The target was L-threonylcarbamoyladenylate synthase from endosymbiont GvMRE of Glomus versiforme, possibly just one domain of it.

Target sequence: MACLIILQKNEITKITYLLQKGEILVLPTDTVYGLALSLKKSEKANLIYQIKQRNKEKPLAVVVSNLKMAKDLGKFDQNALSLLEKYPAGKITLIVPKNSHVSYSYFQKLENIGIRITADKWLKKIVNLVGPLLMTSWNISGCPSFTSPQEGKTNNLIGGVVDGGTLTGKPSLVFDNISKKWIRLN

The binder was an antibody Fv, starting from: VH: QVQLVQSGAEVRKPGASVTVSCKTSGYNFTDYRMVWVRQAPGQGLEWMGVIVFIIDKRYFAQKFKGRVTLTRDTSTSTVFMELSSLRSDDTAIYYCARGGLDSETGEYDQELGFWGQGTLVTVSS VL: DIVMTQSPLSLPVTPGEAASISCRSSQSVVDDDGDTVLDWYLQKPGQSPQLLIYLVSNRHTGVPHRFSGSGSGTEFTLKISRVEAEDVGVYYCMQAVNLQTFGQGTKVEIK

Predicted starting complex, target first:
């Protein structure tokens, strides 16, 4: 039998160590469980696409802990800032132009970046210690979403699952601030 | 280059089981999902289920839950579909289909770009 | 389950005329990334199905330009601008946003 690697939320040192090593973890978020990879290890992003069976043309979002971190990665014009005030914290992802100094390998061929500022205090702590996270919802493309940590333990590409209980929220809203179009409304 | 070659026609009596194999070649077997679709005589296409190899998960249409088993042999790059408790209305051509569009690797998607040749299963007393 | 409803179910055509096939979904077929996951397949007589159009309007490699897809929301259309004899067969729409579901099929035949 394969060993189950389930982590508790209070194991902060181990969780941050695994992310810093470039492990892909399943983390509880503001809304749903997400697959997470440290942006500093973004050369491993292809493994997330394999796990999800996701089209490589579909970009991943970056989760940050505050607006300063968001502005370091992307250009936030007045419309973007207005949307962050209008919608509940942690519930909107904005696609904005990438700042030119952003040199992470995942973004080498990308002009734009999707950024979500998490409102979850636990996830903020993780991001503050590790830096920005590449994240996407924990599901297989075209298949039902996973709601519990038990479902995430069957794949050797996933380094661990952090138990945040049952999450039944909806994925974040997604607004493309370049084309001025909603990508996802709930 | 991508090929899905299915096993030959089968005849079964009601209440029996049948297994259809789908042997793959020309790509990395574990990188893609495999879908099973059937077509009764004179009828449309009916989605049965999918095996997602990377996470070893299986999903089924509600109609087939409890009767369909999807297994694999990674050493031979072969997927097996077993349908149990056969009824006469299970007479159909059964297809395997791989997700993705690219005959070369690198597209992981739900579009069914590659299909097996089909396997006729006849259920009669 | 997402139900896909096609019309007409039978479409006799004269070669050289246009053909139009409708597909309606019972609910949204937009995925988490904002893509409308609606595909079209053709099954020619005696053959396995083949992909024609993916993501509403993109032609699969090798598909003639006389085939075009369009639509939004829950309403979708496949058009054949000038039907040829080799276009006979059964056309299916398929959603792939929540597992997969085929429409009933539209049989296109030469009258």
């Amino acid at each position: 039998m394969a060993c189950l690697i389930i982590l508790q939320k209070n194991e902060i040192t181990k969780i941050t160590y695994l992310l810093q090593k470039g492990e892909i973890l399943v983390l509880p978020t503001d809304t749903v469980y997400g697959l997470a990879l440290s942006l500093k290890k973004s050369e491993k992003a292809n493994l997330i696409y394999q796990i999800k069976q996701r089209n490589k043309e579909k970009p991943l979002a970056v989760v940050v802990s505050n607006l300063k971190m968001a502005k370091d990665l992307g250009k936030f014009d007045q419309n973007a800032l207005s949307l962050l005030e209008k919608y509940p914290a942690g519930k909107i992802t904005l696609i904005v132009p990438k700042n030119s100094h952003v040199s992470y390998s995942y973004f080498q061929k990308l002009e734009n970046i999707g950024i979500r500022i998490t409102a979850d205090k636990w996830l903020k702590k993780i991001v503050n210690l590790v830096g920005p996270l590449l994240m996407t919802s924990w599901n297989i493309s075209g298949c039902p979403s996973f709601t519990s940590p038990q479902e995430g333990k069957t794949n050797n590409l996933i380094g661990g699952v952090v138990d945040g209980g049952t999450l039944t929220g909806k994925p974040s809203l997604v607004f493309d601030n370049i084309s001025k179009k909603w990508i996802r409304l709930n | 280059q991508v090929q899905l070659v299915q096993s030959g026609a089968e005849v079964r009596k009601p209440g029996a089981s049948v297994t259809v194999s789908c042997k793959t070649s020309g790509y990395n077997f574990t990188d893609y999902r495999m879908v099973w679709v059937r077509q009764a005589p004179g009828q449309g296409l009916e989605w049965m289920g999918v095996i997602v190899f990377i996470i070893d998960k299986r999903y089924f249409a509600q109609k087939f839950k409890g009767r369909v088993t999807l297994t694999r042999d990674t050493s031979t790059s072969t997927v097996f579909m077993e349908l149990s408790s056969l009824r006469s209305d299970d007479t159909a051509i059964y297809y395997c289909a791989r997700g993705g569009l690219d005959s070369e690797t690198g597209e992981y998607d739900q579009e069914l770009g590659f299909w097996g040749q089909g396997t006729l299963v006849t259920v009669s007393s | 389950d997402i139900v896909m409803t096609q019309s007409p179910l039978s479409l006799p055509v004269t070669p050289g005329e246009a053909a139009s096939i409708s597909c309606r979904s019972s609910q949204s077929v937009v995925d988490d990334d904002g893509d409308t996951v609606l595909d079209w397949y053709l099954q020619k007589p005696g053959q396995s199905p083949q992909l024609l159009i993916y993501l509403v309007s993109n032609r699969h490699t090798g598909v003639p330009h006389r085939f075009s897809g369009s639509g939004s929301g829950t309403e979708f259309t496949l058009k054949i601008s000038r039907v040829e004899a080799e276009d006979v067969g059964v056309y299916y729409c398929m959603q792939a946003v929540n597992l997969q579901t085929f429409g009933q099929g539209t049989k296109v035949e030469i009258k």

The site consisted mostly of loops, including Gln53 to Lys58, Ile140 to Phe146 and the stretch around Asn155, plus a helix carrying Gln50 and a strand carrying Arg184. Binder residues are marked HC (heavy chain) or LC (light chain), and unmarked residues belong to the target. Numbering runs sequentially along each chain.

All structures and outcomes here were predicted by modelling, and none was tested experimentally. Each design was built on and compared with the best so far, called the reference.

## Design 1: LC L99F

LC Leu99, in CDR-L3, packed against Cys143 and Pro144 and shared a backbone hydrogen bond with Gly142. Changing it to Phe seemed to hurt predicted binding, so the starting design remained the reference.

The variant could not be placed reliably on the target. A larger, stiffer side chain may have been hard to accommodate with these neighbours.

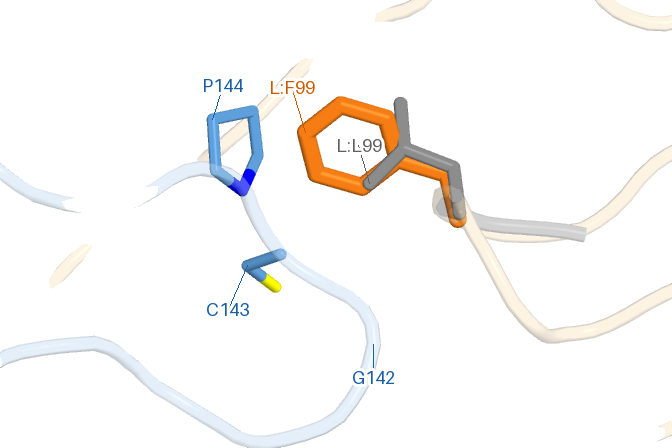
LC L99F beside Gly142, Cys143 and Pro144, with the old side chain in gray, the new one in orange and target residues in blue. Only one of the repeated predictions is pictured each time, with dashes for its possible hydrogen bonds; the discussion ignores those that don't recur across predictions.

## Design 2: HC D109F

HC Asp109, in CDR-H3, only grazed Asn55. With Phe there, the binder was predicted to hold the target much more tightly, and this became the reference.

The ring packed against Gln53 and Arg54. LC Asp32 gained packing on Arg184, while HC Arg33 and HC Ile54 lost theirs on Gln53. Long polar side chains offer hydrocarbon surface too, and covering it probably paid off in this setting.

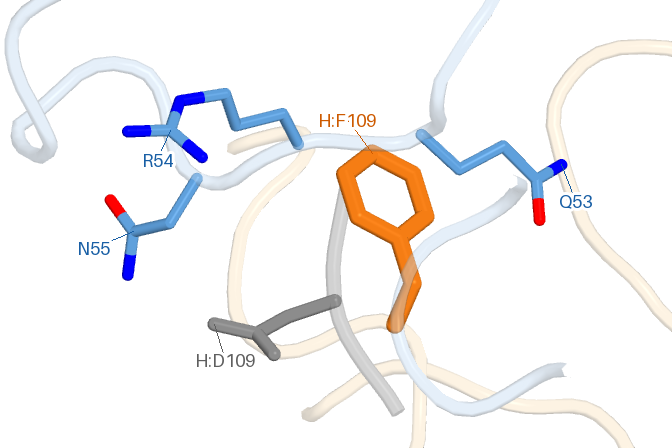
HC D109F with Gln53, Arg54 and Asn55.

## Design 3: LC L99F

The same edit was tried on the new reference, where LC Leu99 still contacted Gly142, Cys143 and Pro144. Binding was expected to be much weaker, and the edit was dropped.

LC Phe99 kept both the backbone hydrogen bond and the packing, so the contacts did not explain the loss.

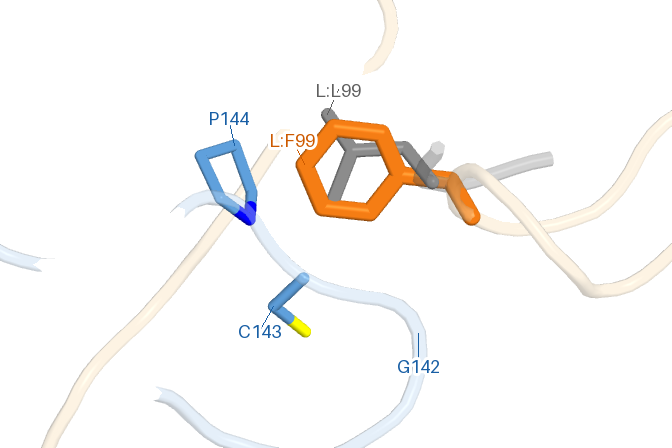
LC L99F with Gly142, Cys143 and Pro144.

## Design 4: HC Y59N + LC D31S

HC Tyr59, in CDR-H2, lay against Cys143 and Pro144, and LC Asp31, in CDR-L1, formed a salt bridge with Lys58. The pair seemed to hurt modelled binding badly and was discarded.

No dependable pose emerged. Asn lacks the broad ring and Ser lacks the charge, so either loss, or both, could have been responsible.

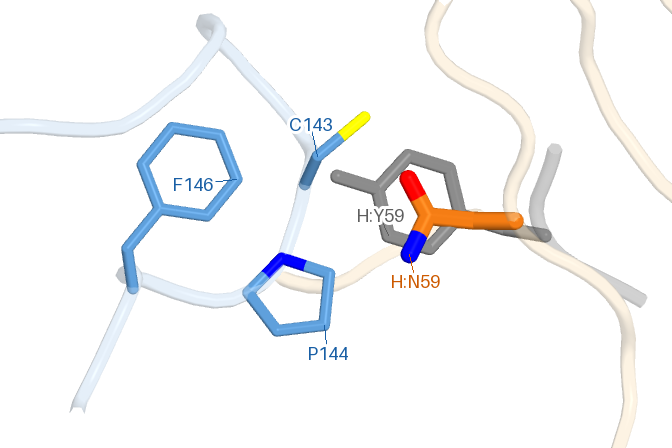
HC Y59N with Cys143, Pro144 and Phe146.

## Design 5: HC D31N + HC K57R

HC Asp31, in CDR-H1, hydrogen-bonded to Gln53 through its backbone, and HC Lys57, in CDR-H2, rested on Phe146. The variant was predicted to bind about as well as the reference, which stayed in place.

HC Asn31 kept the bond, as one might expect for a backbone contact. HC Arg57 still packed on Phe146 and added a hydrogen bond to the Glu151 backbone, with no evident net benefit.

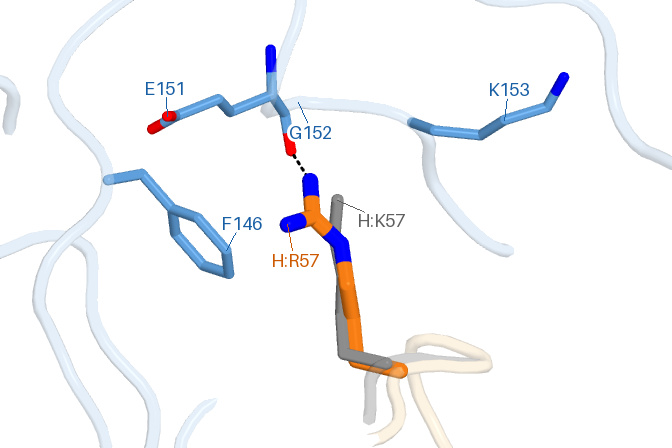
HC K57R with Phe146, Glu151, Gly152 and Lys153.

## Design 6: HC I55R + LC D35Q

HC Ile55, in CDR-H2, packed against Ile140 and Phe146, while LC Asp35 was another salt-bridge partner of Lys58. There was reason to expect far weaker binding, and neither edit was kept.

The model found no convincing placement. A long, charged Arg plausibly suited the hydrophobic patch poorly, and neutral Gln cannot form a salt bridge, but the two effects could not be separated.

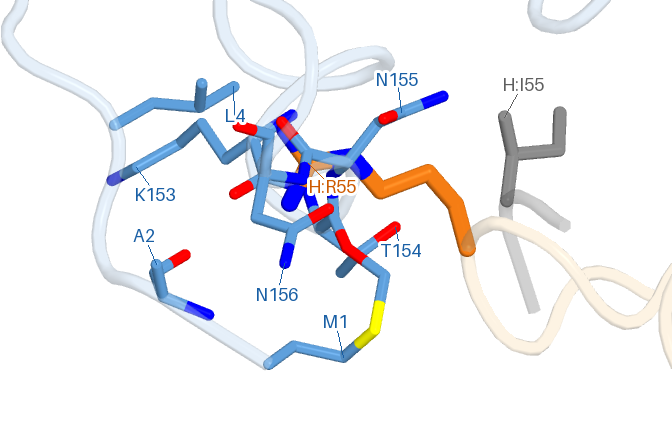
HC I55R laid onto the earlier design's pose, near Met1, Lys153, Thr154 and Asn155.

## Design 7: HC F109D + HC Q110H

HC Phe109 covered Gln53 and Arg54, and its neighbour HC Gln110 packed on Ser141 and Gly142. These edits appeared to do great harm to predicted binding, so the reference stood.

The pose was uncertain. HC F109D undid the large gain of design 2, which could account for the drop and left the effect of His unclear.

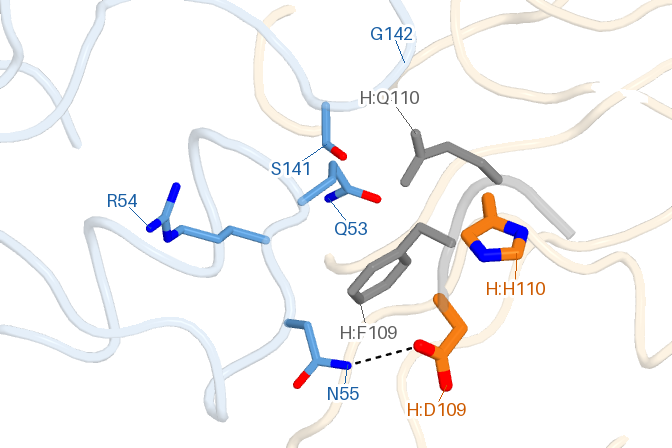
HC F109D + HC Q110H with Gln53, Arg54, Asn55, Ser141 and Gly142.

## Design 8: HC Y32H + LC D32E

HC Tyr32, in CDR-H1, just brushed Gln53. LC Asp32 packed on Arg184 and hydrogen-bonded to it through the backbone. The variant was computed to bind much like the reference and was not carried forward.

HC His32 remained peripheral. The longer LC Glu32 kept the backbone bond and traded the packing for a salt bridge with Lys52 and hydrogen bonds to Ser137 and Asn139. HC Gly106 and HC Glu107 gained backbone bonds to Lys56 and Asn55, respectively. The cost of stripping water from these polar groups may have cancelled the gains.

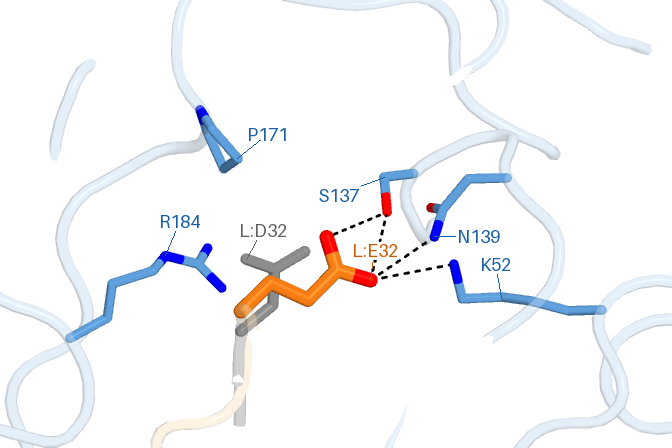
LC D32E with Lys52, Ser137, Asn139, Pro171 and Arg184.

## Design 9: HC R33K + LC L99N

HC Arg33, in CDR-H1, hydrogen-bonded to Gln53 and the Ser141 backbone, and LC Leu99 sat against the Gly142 to Pro144 loop. Expected binding was much weaker, and both edits were set aside.

There was no reliable complex to inspect. Lys keeps the charge but may not bridge two loops as Arg did, and Asn offers less nonpolar surface than Leu. Either could have mattered.

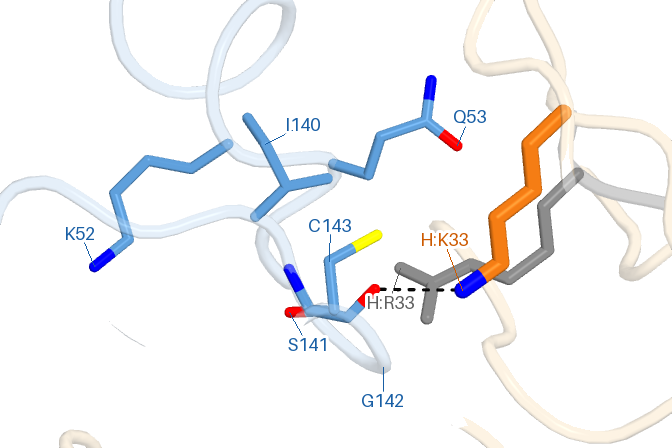
HC R33K with Lys52, Gln53, Ile140 and Ser141.

## Design 10: HC I55P + HC Y108D

HC Ile55 lay on Ile140 and Phe146, whereas HC Tyr108, in CDR-H3, made only glancing contact with Asn55. The combination seemed very damaging to predicted binding and was not kept.

Its position on the target was unresolved. Pro might have distorted CDR-H2, or Asp might have upset the already acidic CDR-H3.

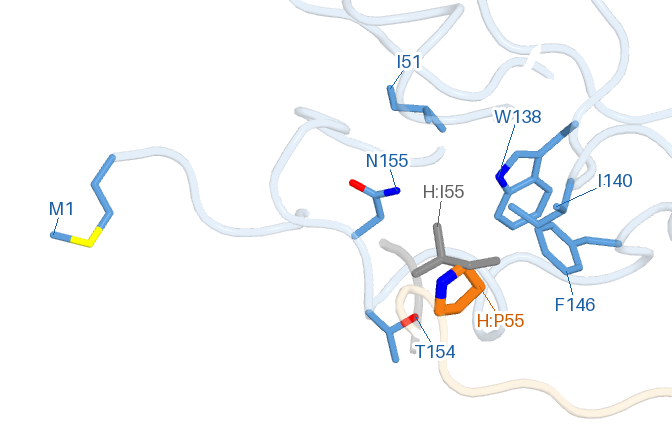
HC I55P with Ile51, Ile140, Phe146 and Asn155.

## Design 11: LC D33E + LC L99G

LC Asp33 formed salt bridges with Arg54 and Lys58 and also packed on the latter. LC Leu99 covered Cys143 and Pro144. This variant was modelled as binding far more loosely, leaving the reference unchanged.

No trustworthy pose resulted. Gly removes the packing side chain and loosens the backbone, though the extra length of Glu could also have misaligned the salt bridges.

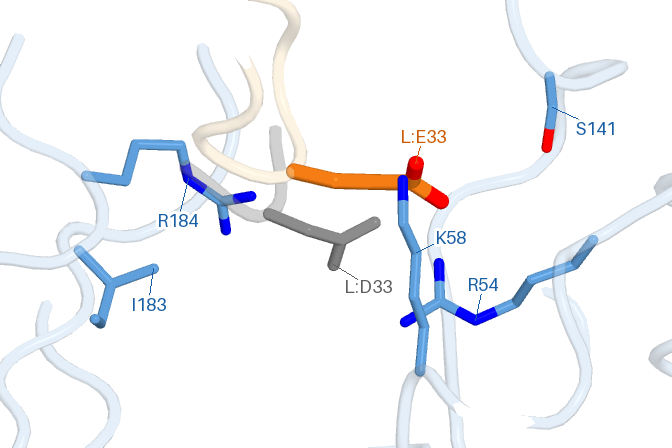
LC D33E laid onto the earlier design's pose, near Arg54, Lys58 and Arg184.

## Design 12: HC K57F + LC L99F

HC Lys57 leaned on Phe146, and LC Leu99 contacted Gly142, Cys143 and Pro144. There was reason to expect stronger binding, and both edits entered the reference.

HC Phe57 packed on Ile140 as well as Phe146, while LC Phe99 kept the contacts of Leu. HC Val52 gained packing on Gln53, and HC Tyr59 lost its packing on Cys143 and Pro144.

This differed from design 3 only by HC K57F, so that edit turned the result around, probably because a ring suited the hydrophobic patch. Whether LC Phe99 helped or was merely tolerated remained unknown.

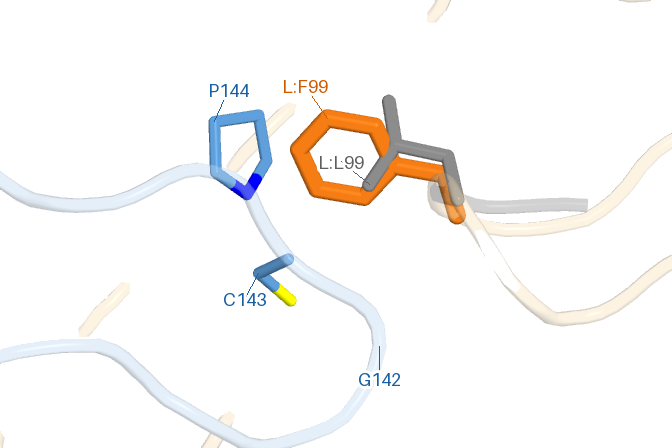
LC L99F with Gly142, Cys143 and Pro144.

## Design 13: HC I55V + HC Q110T

HC Ile55 now touched Ile140, Phe146 and Asn155, and HC Gln110 packed on Ser141 and Gly142. Shortening both seemed to help predicted binding, and the pair was carried forward.

HC Val55 kept Ile140 and Asn155 but exchanged Phe146 for Ile51. HC Thr110 only skimmed its loop. Smaller side chains may have let the binder settle better, though neither edit was tested alone.

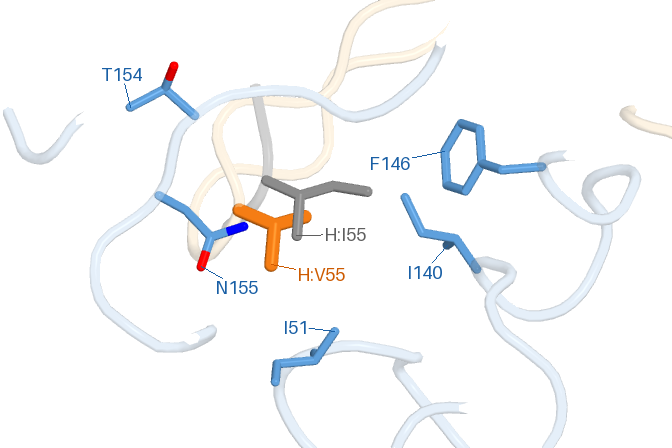
HC I55V with Ile51, Ile140, Phe146, Thr154 and Asn155.

## Design 14: HC F109I + LC F99L

HC Phe109 packed against Gln53 and Arg54, and LC Phe99 against Cys143 and Pro144. With both rings replaced, the binder was predicted to hold the target more loosely, so design 13 remained the reference.

HC Ile109 kept the same partners. LC Leu99 retained Cys143 and the Gly142 bond but ceded Pro144 to HC Tyr59. HC Asp31 and HC Arg33 lost their hydrogen bonds to Gln53, and the latter its packing there too. That weakened hold may explain the result, but it could not be traced to one edit.

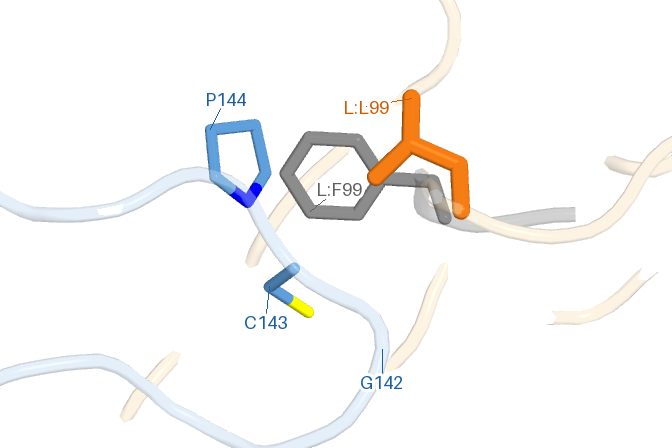
LC F99L with Gly142, Cys143 and Pro144.

## Design 15: HC Y32N + HC F109D

HC Tyr32 was in marginal contact with Gln53, while HC Phe109 lay on Gln53 and Arg54. Binding was expected to be stronger, and this became the reference.

HC Asn32 stayed marginal, but HC Asp109 now packed on Asn55 and hydrogen-bonded to it. HC Thr105 gained a backbone bond with Lys56. HC Arg33 exchanged its earlier Gln53 contacts for hydrogen bonds involving backbone atoms, and HC Val55 lost Ile140.

Asp had been the poorer choice in design 2, so the changed surroundings probably let CDR-H3 sit differently. The share owed to each edit was unresolved.

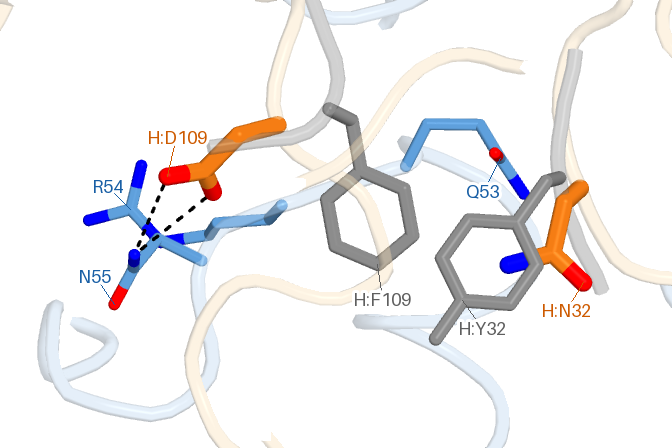
HC Y32N + HC F109D with Gln53, Arg54 and Asn55.

## The overall best and what the target wants

Design 15 was the best overall, with a confidently modelled interface and far stronger predicted binding than the start. It carried HC Y32N + HC I55V + HC K57F + HC Q110T + LC L99F, with HC position 109 back at Asp.

Final sequence: VH: QVQLVQSGAEVRKPGASVTVSCKTSGYNFTDNRMVWVRQAPGQGLEWMGVIVFIVDFRYFAQKFKGRVTLTRDTSTSTVFMELSSLRSDDTAIYYCARGGLDSETGEYDTELGFWGQGTLVTVSS VL: DIVMTQSPLSLPVTPGEAASISCRSSQSVVDDDGDTVLDWYLQKPGQSPQLLIYLVSNRHTGVPHRFSGSGSGTEFTLKISRVEAEDVGVYYCMQAVNFQTFGQGTKVEIK

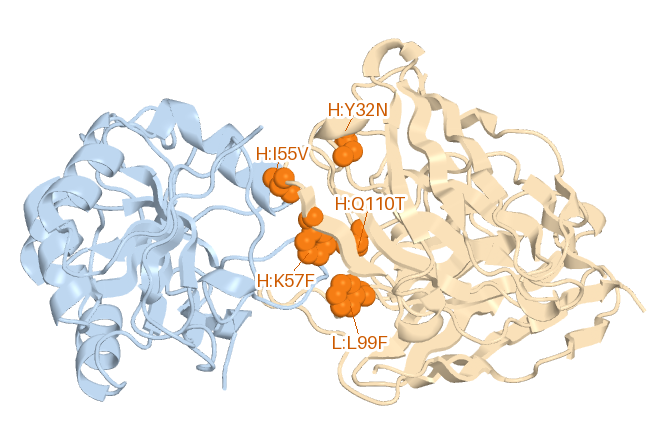
The whole final complex, with the target in pale blue, the binder in pale orange and side chains that differ from the start as orange spheres.

The predictions favored nonpolar side chains on CDR-H2: an aromatic at HC 57 against Ile140, Cys143 and Phe146, a compact branched residue at HC 55 beside Ile51 and Asn155, and HC Ile54 against Gln50 and Leu157. LC 99 suited a sizeable hydrophobe over Cys143 and Pro144, with Phe succeeding only alongside HC Phe57.

On the polar side, the favored designs kept LC Asp31, Asp33 and Asp35 around Lys58, with LC Asp33 also reaching Arg54, and HC Arg33 linking Gln53 to Ser141. In the final model, HC Tyr108 packed on Tyr49, Gln50, Gln53 and Lys56, and HC Glu107 paired with Lys56. HC 109 could use either Phe for packing or Asp for hydrogen bonding, depending on its surroundings.

The predictions argued against Arg or Pro at HC 55, Asn or Gly at LC 99, replacing HC Arg33, Tyr59 or Tyr108, and disturbing the aspartates around Lys58. All of those were tried in pairs, so each warning is provisional. Extra polar contacts did not reliably improve predicted binding, and an edit that failed in one background could belong to a better design in another.